Side-chain replacements in a minibinder against the DNA repair dioxygenase AlkB

A surface that mixes exposed hydrophobic side chains with charged groups and open loop backbone poses a chemical problem: a binder must cover the nonpolar parts while compensating the polar ones for the water they lose. Such a site on the alkylated DNA repair dioxygenase AlkB from Flavobacteriaceae was the target of an 87-residue, four-helix minibinder. All structures and effects were computed predictions, and none was measured in a laboratory.

Target sequence: MLPRNKTENLLPYDGCVAFDPSFIDVTMQAYYMDVFSNTIPWQSDRIVIFGKTIYTQRKTALFGDSDLTYTYSGTKRQCEIWNQDLLNLKAKLEDQLHETFNSCLLNYYPDGATAMGWHSDDERDLVAKGTIATLSFGATRKFNLKHNETKNKVSIELHAGSLLVMKDETQQFWKHNISKTKKVTTPRISLTFRQLIKQ

Starting binder sequence: PTEEEKRWNKIGKKFAGKFKHFLKQIDDELMKALSKALKENPEEYKKFKAKAERAIKMAKELIKKVSSEDLKDTLERLVEHLEETLQ

Computed backbone of the complex, before any changes:
């Protein structure tokens, strides 16, 4: 169950998004930011466009249950084995949300020039209409949702310690992004817990 | 949607899918890195430009044919970003 002030659906239709700005207390925010910055095996993605290879500055890591494979950037990957910090956060989320998760995609944004374009989390490896829970650490970034047909836009500031939950038909009808900004010069880490289909 | 509309949406979706990672990853740092790499090699820029212009032309034609508003928006964003790479 989400905290009482976060049970309201932020979407007007065609999905459900809930937000808790203070899911992780300040002391633990600092702890997790430090630990994940220094211990996660961060990797840059390669982007190939018209034969030109460019490396992104946004870094990622994928953790999950040992029997999973996941397609990321067109390549099947084995998940990293859970560490205790991620298991603790996973357990806290599962207890609060009454959901189960078997994977966590971590993202490292060095500063506000690093962003994420409009997309949906609709890959074939994901459970259809599965709940997606994102924890944020470090710098605040603006998260936007835009409806595929109506173009209605909802924006949320993802503060350190916040929890964003997307569920129901959200990924079918909405795209989301992270806005670039010149105001942010320090890193953000996000942890996105999801339900992958066992292949 | 009609069968013809379904056919064009399928073609458009397949075309746009080739750029899914680019559209998701695009940011100011990616554009700076691409611009720098192309400036360092004029012959590569010439080849890139030719491919980008063909993709822009195809995207613009598909925008006229597809009936999905989501797909139109995606193709329009692709055109905008590809045109930016040529500046």
């Amino acid at each position: 169950m989400l905290p009482r002030n976060k049970t309201e659906n932020l979407l007007p239709y065609d999905g459900c998004v809930a937000f808790d700005p203070s899911f992780i207390d300040v002391t633990m925010q600092a702890y997790y930011m430090d630990v994940f910055s220094n211990t996660i095996p961060w990797q840059s993605d390669r982007i190939v466009i018209f034969g030109k290879t460019i490396y992104t500055q946004r870094k990622t890591a994928l953790f999950g249950d040992s029997d999973l494979t996941y397609t990321y950037s067109g390549t099947k990957r084995q998940c990293e084995i859970w560490n205790q910090d991620l298991l603790n956060l996973k357990a806290k989320l599962e207890d609060q949300l009454h959901e189960t998760f078997n994977s966590c995609l971590l993202n490292y944004y060095p500063d506000g020039a690093t962003a994420m374009g409009w997309h949906s989390d609709d890959e074939r490896d994901l459970v259809a209409k599965g709940t997606i829970a994102t924890l944020s650490f470090g710098a605040t970034r603006k998260f936007n949702l835009k409806h595929n047909e109506t173009k209605n836009k909802v924006s949320i500031e993802l503060h350190a310690g916040s929890l964003l939950v997307m569920k129901d038909e959200t990924q079918q009808f909405w795209k989301h992004n992270i806005s670039k900004t010149k105001k942010v010069t320090t890193p953000r880490i996000s942890l996105t817990f999801r339900q992958l289909i066992k292949q | 949607p009609t069968e013809e509309e379904k056919r064009w949406n399928k073609i458009g979706k397949k075309f746009a899918g080739k750029f899914k990672h680019f559209l998701k990853q695009i940011d100011d740092e990616l554009m700076k890195a691409l611009s720098k790499a192309l400036k360092e090699n004029p012959e590569e820029y010439k080849k890139f430009k030719a491919k980008a212009e063909r993709a822009i032309k195809m995207a613009k034609e598909l925008i006229k044919k597809v009936s999905s508003e989501d797909l139109k928006d995606t193709l329009e964003r692709l055109v905008e970003h590809l045109e930016e790479t040529l500046q």

Each candidate was made from, and compared with, the best design at that point, called the parent. All replacements were in the binder.

The first candidate carried D27->V/T74->V. In a binder loop, D27 lay against target T114 and A115 and hydrogen-bonded to the A115 backbone, while T74 in helix 4 grazed target K175. Following these replacements, the binder was predicted to bind far more weakly, and it could not be placed reliably on the target. Valine's side chain cannot hydrogen-bond, which suggested a cause at position 27, although the two changes were not separated.

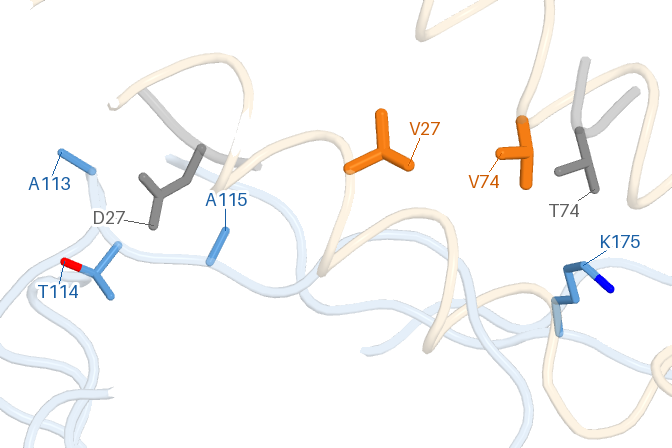
D27->V/T74->V laid onto the parent's pose, with old side chains in gray, new ones in orange, and target A113, T114, A115 and K175 in blue. In every panel, a dashed line is a polar contact in that particular model; the text goes by what most predictions agree on, which may be fewer bonds.

In Q25->N/A55->V, the helix 1 glutamine had hydrogen-bonded to target D45 and R58 and touched I47 and T56, and the helix 3 alanine had met target F50. Compared with the parent, this candidate showed a gain in predicted affinity, and it became the new parent. N25 kept target I47 and R58, and V55 stayed on F50. Binder F19 and E29 also reached target I49 and T114, respectively. A shorter amide or a larger nonpolar group may have improved the fit, but neither could be credited alone.

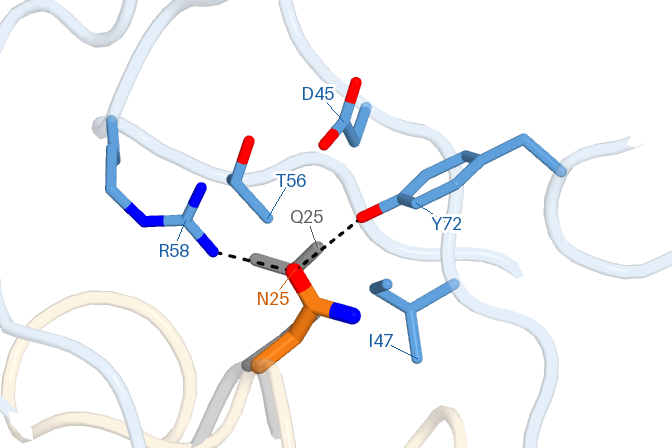
Q25->N with target D45, I47, T56, R58 and Y72.

E29->L altered a helix 2 glutamate that rested on target Q57, A113 and T114, near the like charge of target D111. The replacement weakened the modelled interaction. Leucine retained Q57 and A113 but lost T114, so a poorer fit may have outweighed any relief of repulsion.

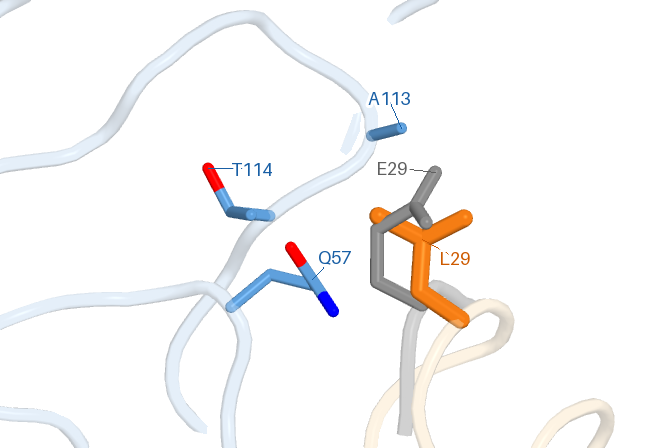
E29->L with target Q57, A113 and T114.

E29->P changed the same glutamate, with the same target neighbours. Here predicted binding improved, and the proline was carried forward. It kept Q57, A113 and T114 while removing the charge near D111. Since leucine had also removed that charge, the benefit probably involved proline's compact shape or its rigidity, which suits the start of a helix.

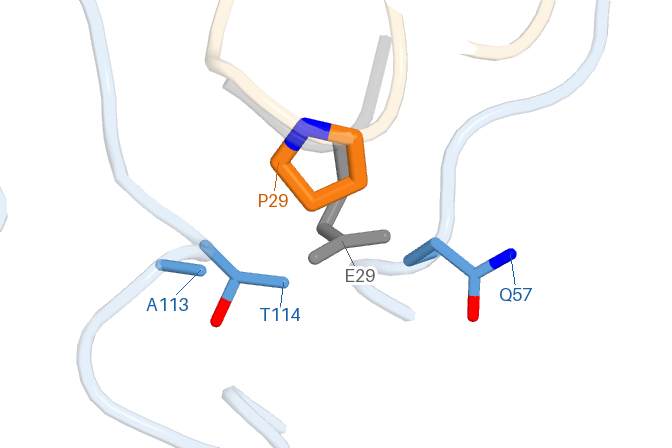
E29->P with target Q57, A113 and T114.

L23->Y/N25->D changed helix 1, where L23 had brushed target G117 and W118, and N25 had touched target I47 and hydrogen-bonded to R58. With these replacements, the binder was expected to bind more weakly. Y23 remained peripheral and D25 formed a salt bridge with R58, but binder L30 lost target I47. The new carboxylate may have been costly to bury near target D45, though the tyrosine could also have been responsible.

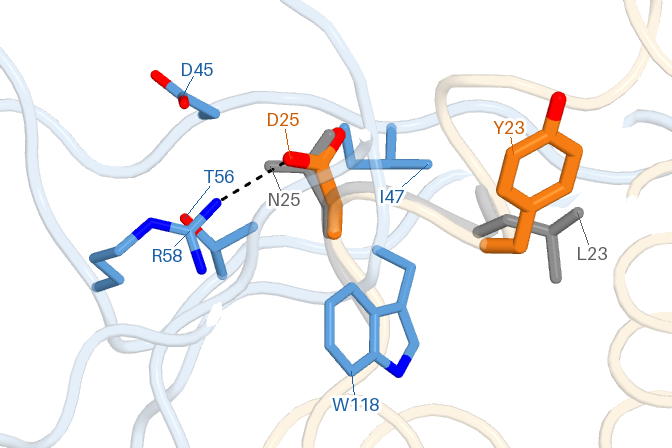
L23->Y/N25->D with target D45, I47, T56, R58 and W118.

L23->G/F48->M replaced the same leucine and a helix 3 phenylalanine that lay against target I49 and F50. Relative to the parent, the candidate showed a large loss of computed affinity. No dependable pose emerged. Glycine could have destabilized helix 1, or methionine could have filled the aromatic ring's space poorly.

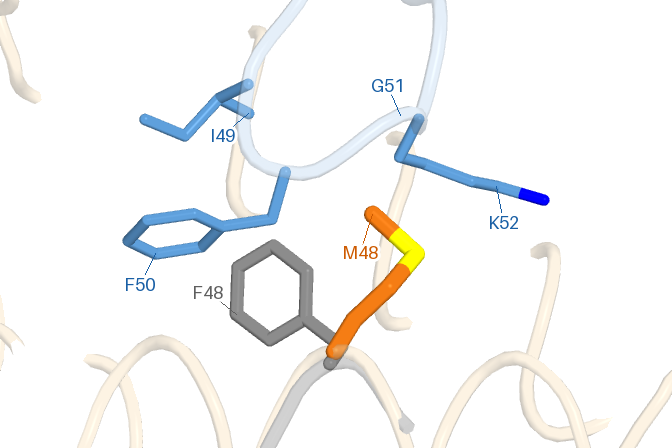
F48->M laid onto the parent's pose, with target I49, F50, G51 and K52.

H21->K/F22->Y involved helix 1 residues that contacted target I47 and I49, respectively. The pair left the predicted interaction about the same, and the parent was retained. Both contacts persisted, and K21 added hydrogen bonds to the backbone of target R46 and S73. These perhaps repaid only the cost of ordering a flexible lysine.

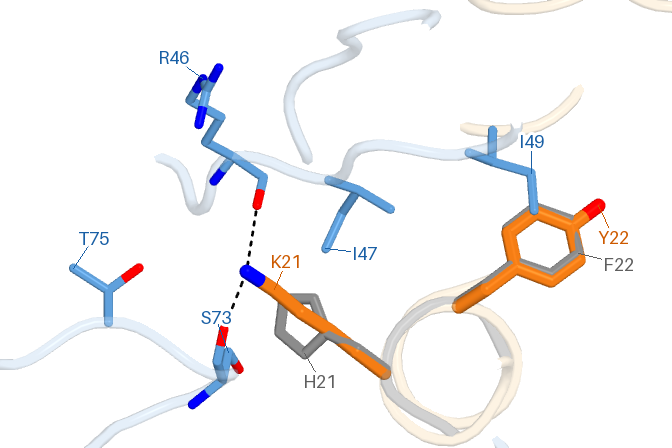
H21->K/F22->Y with target R46, I47, I49, S73 and T75.

In D28->A/E69->K, the helix 2 aspartate had formed a salt bridge with target K180, and the helix 4 glutamate had touched target K151 and made a backbone hydrogen bond to it. Modelled binding held, and the parent stayed. A28 lost the bridge, while K69 kept the backbone bond and met target E149. Binder L38 and F48 also reached target K52. The bridge was apparently either dispensable or compensated.

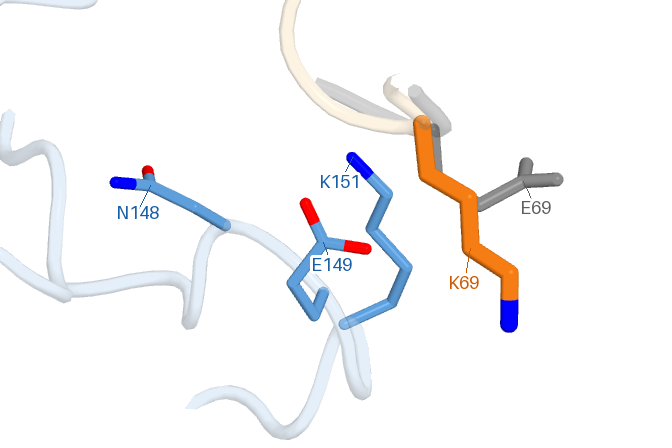
E69->K with target N148, E149 and K151.

L30->T/K51->L replaced a helix 2 leucine nestled among target I47, I54 and T56, and a helix 3 lysine lying on target F50. Afterwards, the binder was predicted to bind about as strongly as before, and neither change was kept. T30 retained I54 and T56, and L51 stayed on F50. Binder F22 picked up I47, possibly making up for threonine's shorter reach.

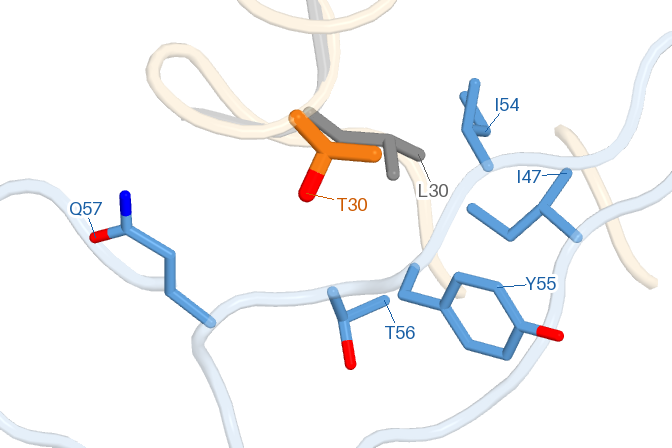
L30->T with target I47, I54, Y55, T56 and Q57.

F22->V/V55->L shrank a side chain on target I49 and enlarged one on target F50. Against the parent, which was retained, computed affinity showed little change. Both new residues kept those partners, although binder F19 lost I49 and binder A52 lost F50. This nonpolar cluster seemed to tolerate a redistribution of bulk.

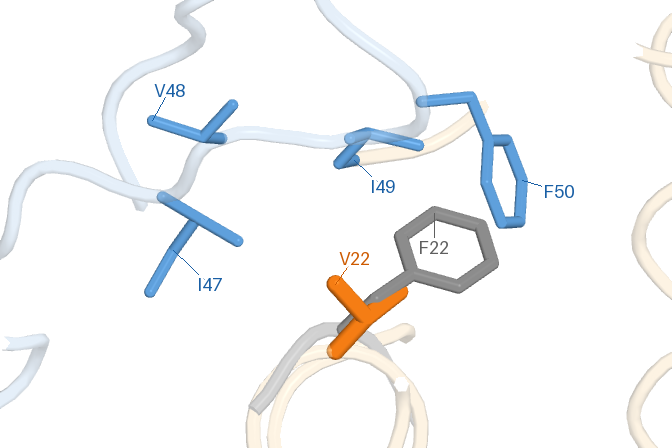
F22->V with target I47, V48, I49 and F50.

In H21->K/K24->D, the histidine had touched target I47. K24, also in helix 1, had lain along target M116 and H119, paired with E123 and shared a backbone-to-backbone hydrogen bond with G117. The replacements left the predicted strength of the interaction essentially alone and were not adopted. D24 lost M116 and E123 but kept H119 and G117 and hydrogen-bonded to target Y72, while K21 bonded to the backbone of target R46. Binder K20 took over E123, which may have cushioned the charge reversal.

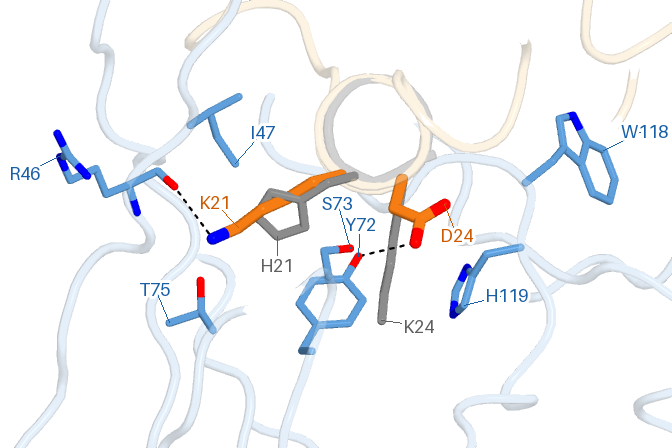
H21->K/K24->D with target R46, I47, Y72, S73, W118 and H119.

D27->F replaced only the loop aspartate that sat on target T114 and A115 and bonded to the latter's backbone. In this case predicted binding worsened greatly, and the binder's position became uncertain. The likely explanation was that a bulky ring could neither fit against the target loop nor accept its hydrogen bond.

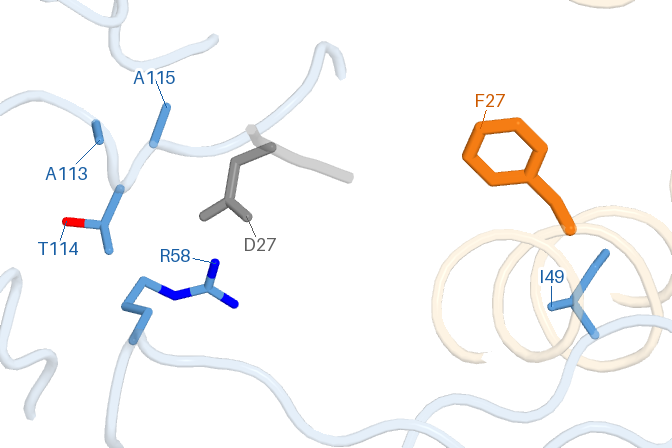
D27->F laid onto the parent's pose, with target I49, R58, A113, T114 and A115.

D28->E lengthened the acid that paired with target K180. Following this replacement, the binder was expected to bind about as well as the parent, which remained in place. E28 lost the salt bridge and only skimmed target A113. As with alanine at this position, the result suggested that the ion pair contributed little.

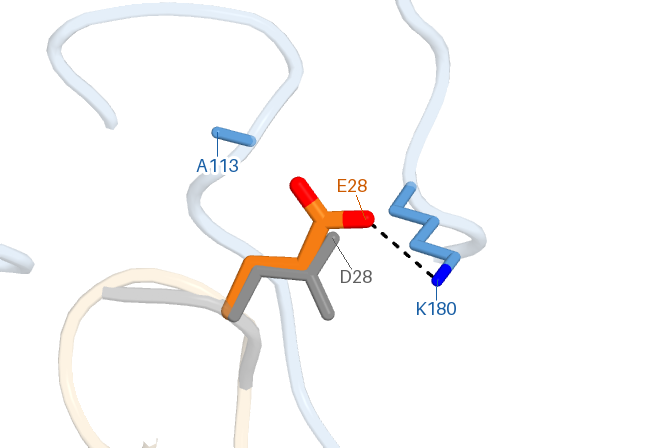
D28->E with target A113 and K180.

In A37->S/L82->T, the helix 2 alanine had lightly touched target K52, and the helix 4 leucine had rested on target F50. The candidate showed no appreciable change in modelled affinity and was set aside. S37 hydrogen-bonded to K52, which binder F48 now also touched, and T82 still met F50. Both positions appeared to accept small polar groups.

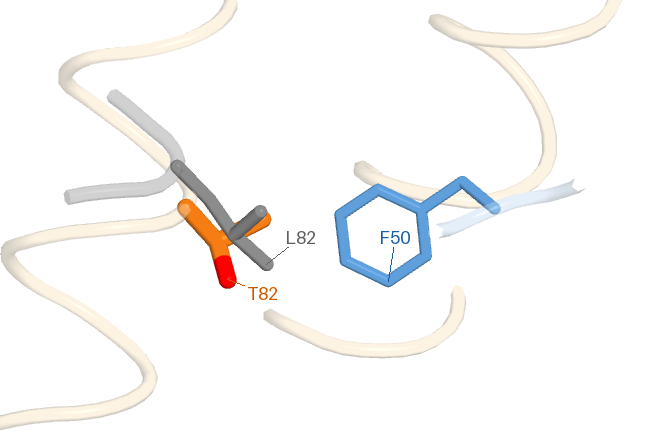
L82->T with target F50.

D27->M/D73->N changed the aspartate at target T114 and A115, together with a helix 4 aspartate that paired with target K146 and touched K151. The combination sharply weakened the predicted interaction and left no trustworthy pose. This fitted a need for aspartate's size and hydrogen bonding at position 27, although losing the charge at 73 may have contributed.

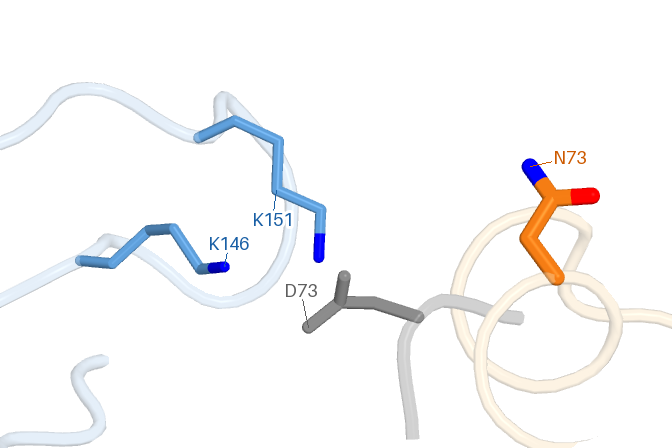
D73->N laid onto the parent's pose, with target K146 and K151.

F19->L replaced a helix 1 ring that contacted target I49 and F50. Computed binding held, without displacing the parent. Leucine kept only F50, implying that a smaller hydrophobic side chain sufficed here.

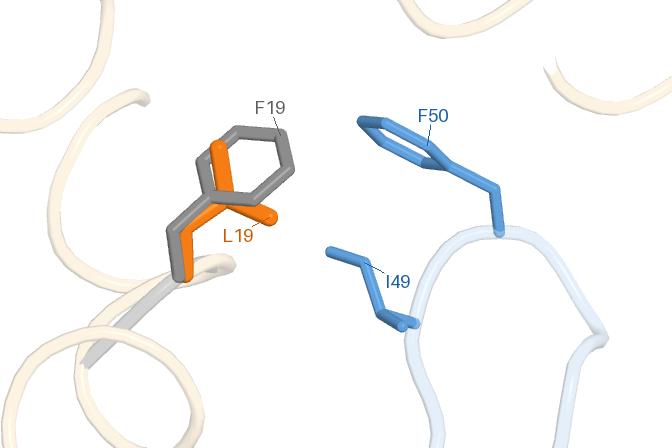
F19->L with target I49 and F50.

K24->R exchanged the lysine that engaged target M116, G117, H119 and E123. With arginine, the binder was predicted to bind about as strongly as before, and lysine was retained. R24 lost M116, kept the other partners and added a salt bridge to target D121, but it also approached target R194. Attraction and repulsion may have cancelled, and the backbone bond to G117, shared by lysine, aspartate and arginine, perhaps mattered more.

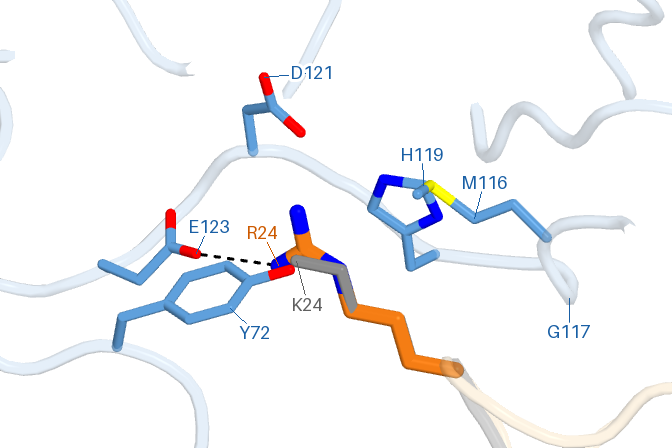
K24->R with target Y72, M116, G117, H119, D121 and E123.

F48->W enlarged the helix 3 ring on target I49 and F50. Compared with the parent, predicted affinity was about unchanged, and the replacement was not kept. Tryptophan held F50 and traded I49 for target K52, apparently an even exchange.

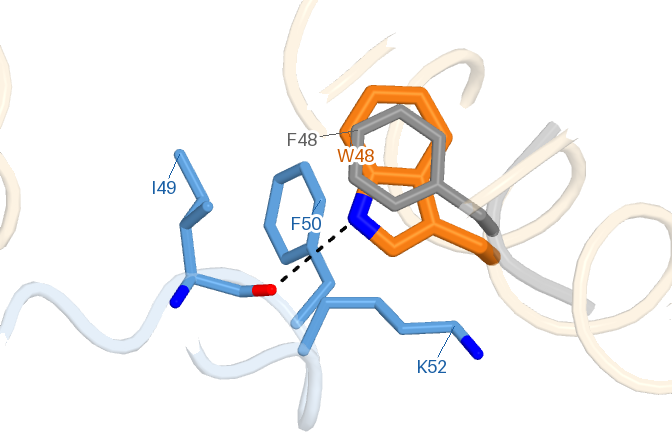
F48->W with target I49, F50 and K52.

The best design overall carried Q25->N/E29->P/A55->V. It ranked far above the start in predicted binding, and its interface was modelled with confidence.

Final binder sequence: PTEEEKRWNKIGKKFAGKFKHFLKNIDDPLMKALSKALKENPEEYKKFKAKAERVIKMAKELIKKVSSEDLKDTLERLVEHLEETLQ

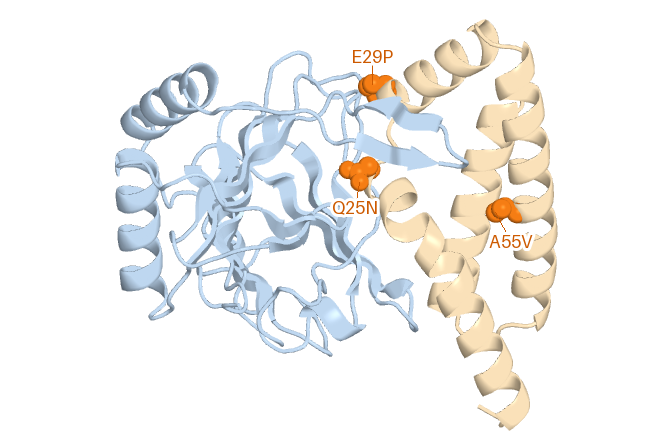
The final complex, with the target in pale blue, the binder in pale orange and the side chains that differ from the start as orange spheres.

Taken together, the predictions favored a binder that surrounded target I49 and F50 with largely nonpolar surface, supplied by binder positions 19, 22, 48, 51, 52, 55 and 82, with L30 and L34 extending the cover to target I54. Side-chain size in this cluster was often negotiable. The stretch joining helices 1 and 2 was more demanding. There the predictions favored aspartate at 27 against the backbone of target A115, proline at 29, and asparagine at 25 facing target R58, a choice whose gain was seen only together with valine at 55. Position 24 accepted either charge while keeping its backbone bond to target G117, and added salt bridges or peripheral hydrogen bonds brought no evident gain. The predictions argued against hydrophobic residues at 27 and leucine at 29, and against the pairs L23->G/F48->M and L23->Y/N25->D, whose members were not assessed separately.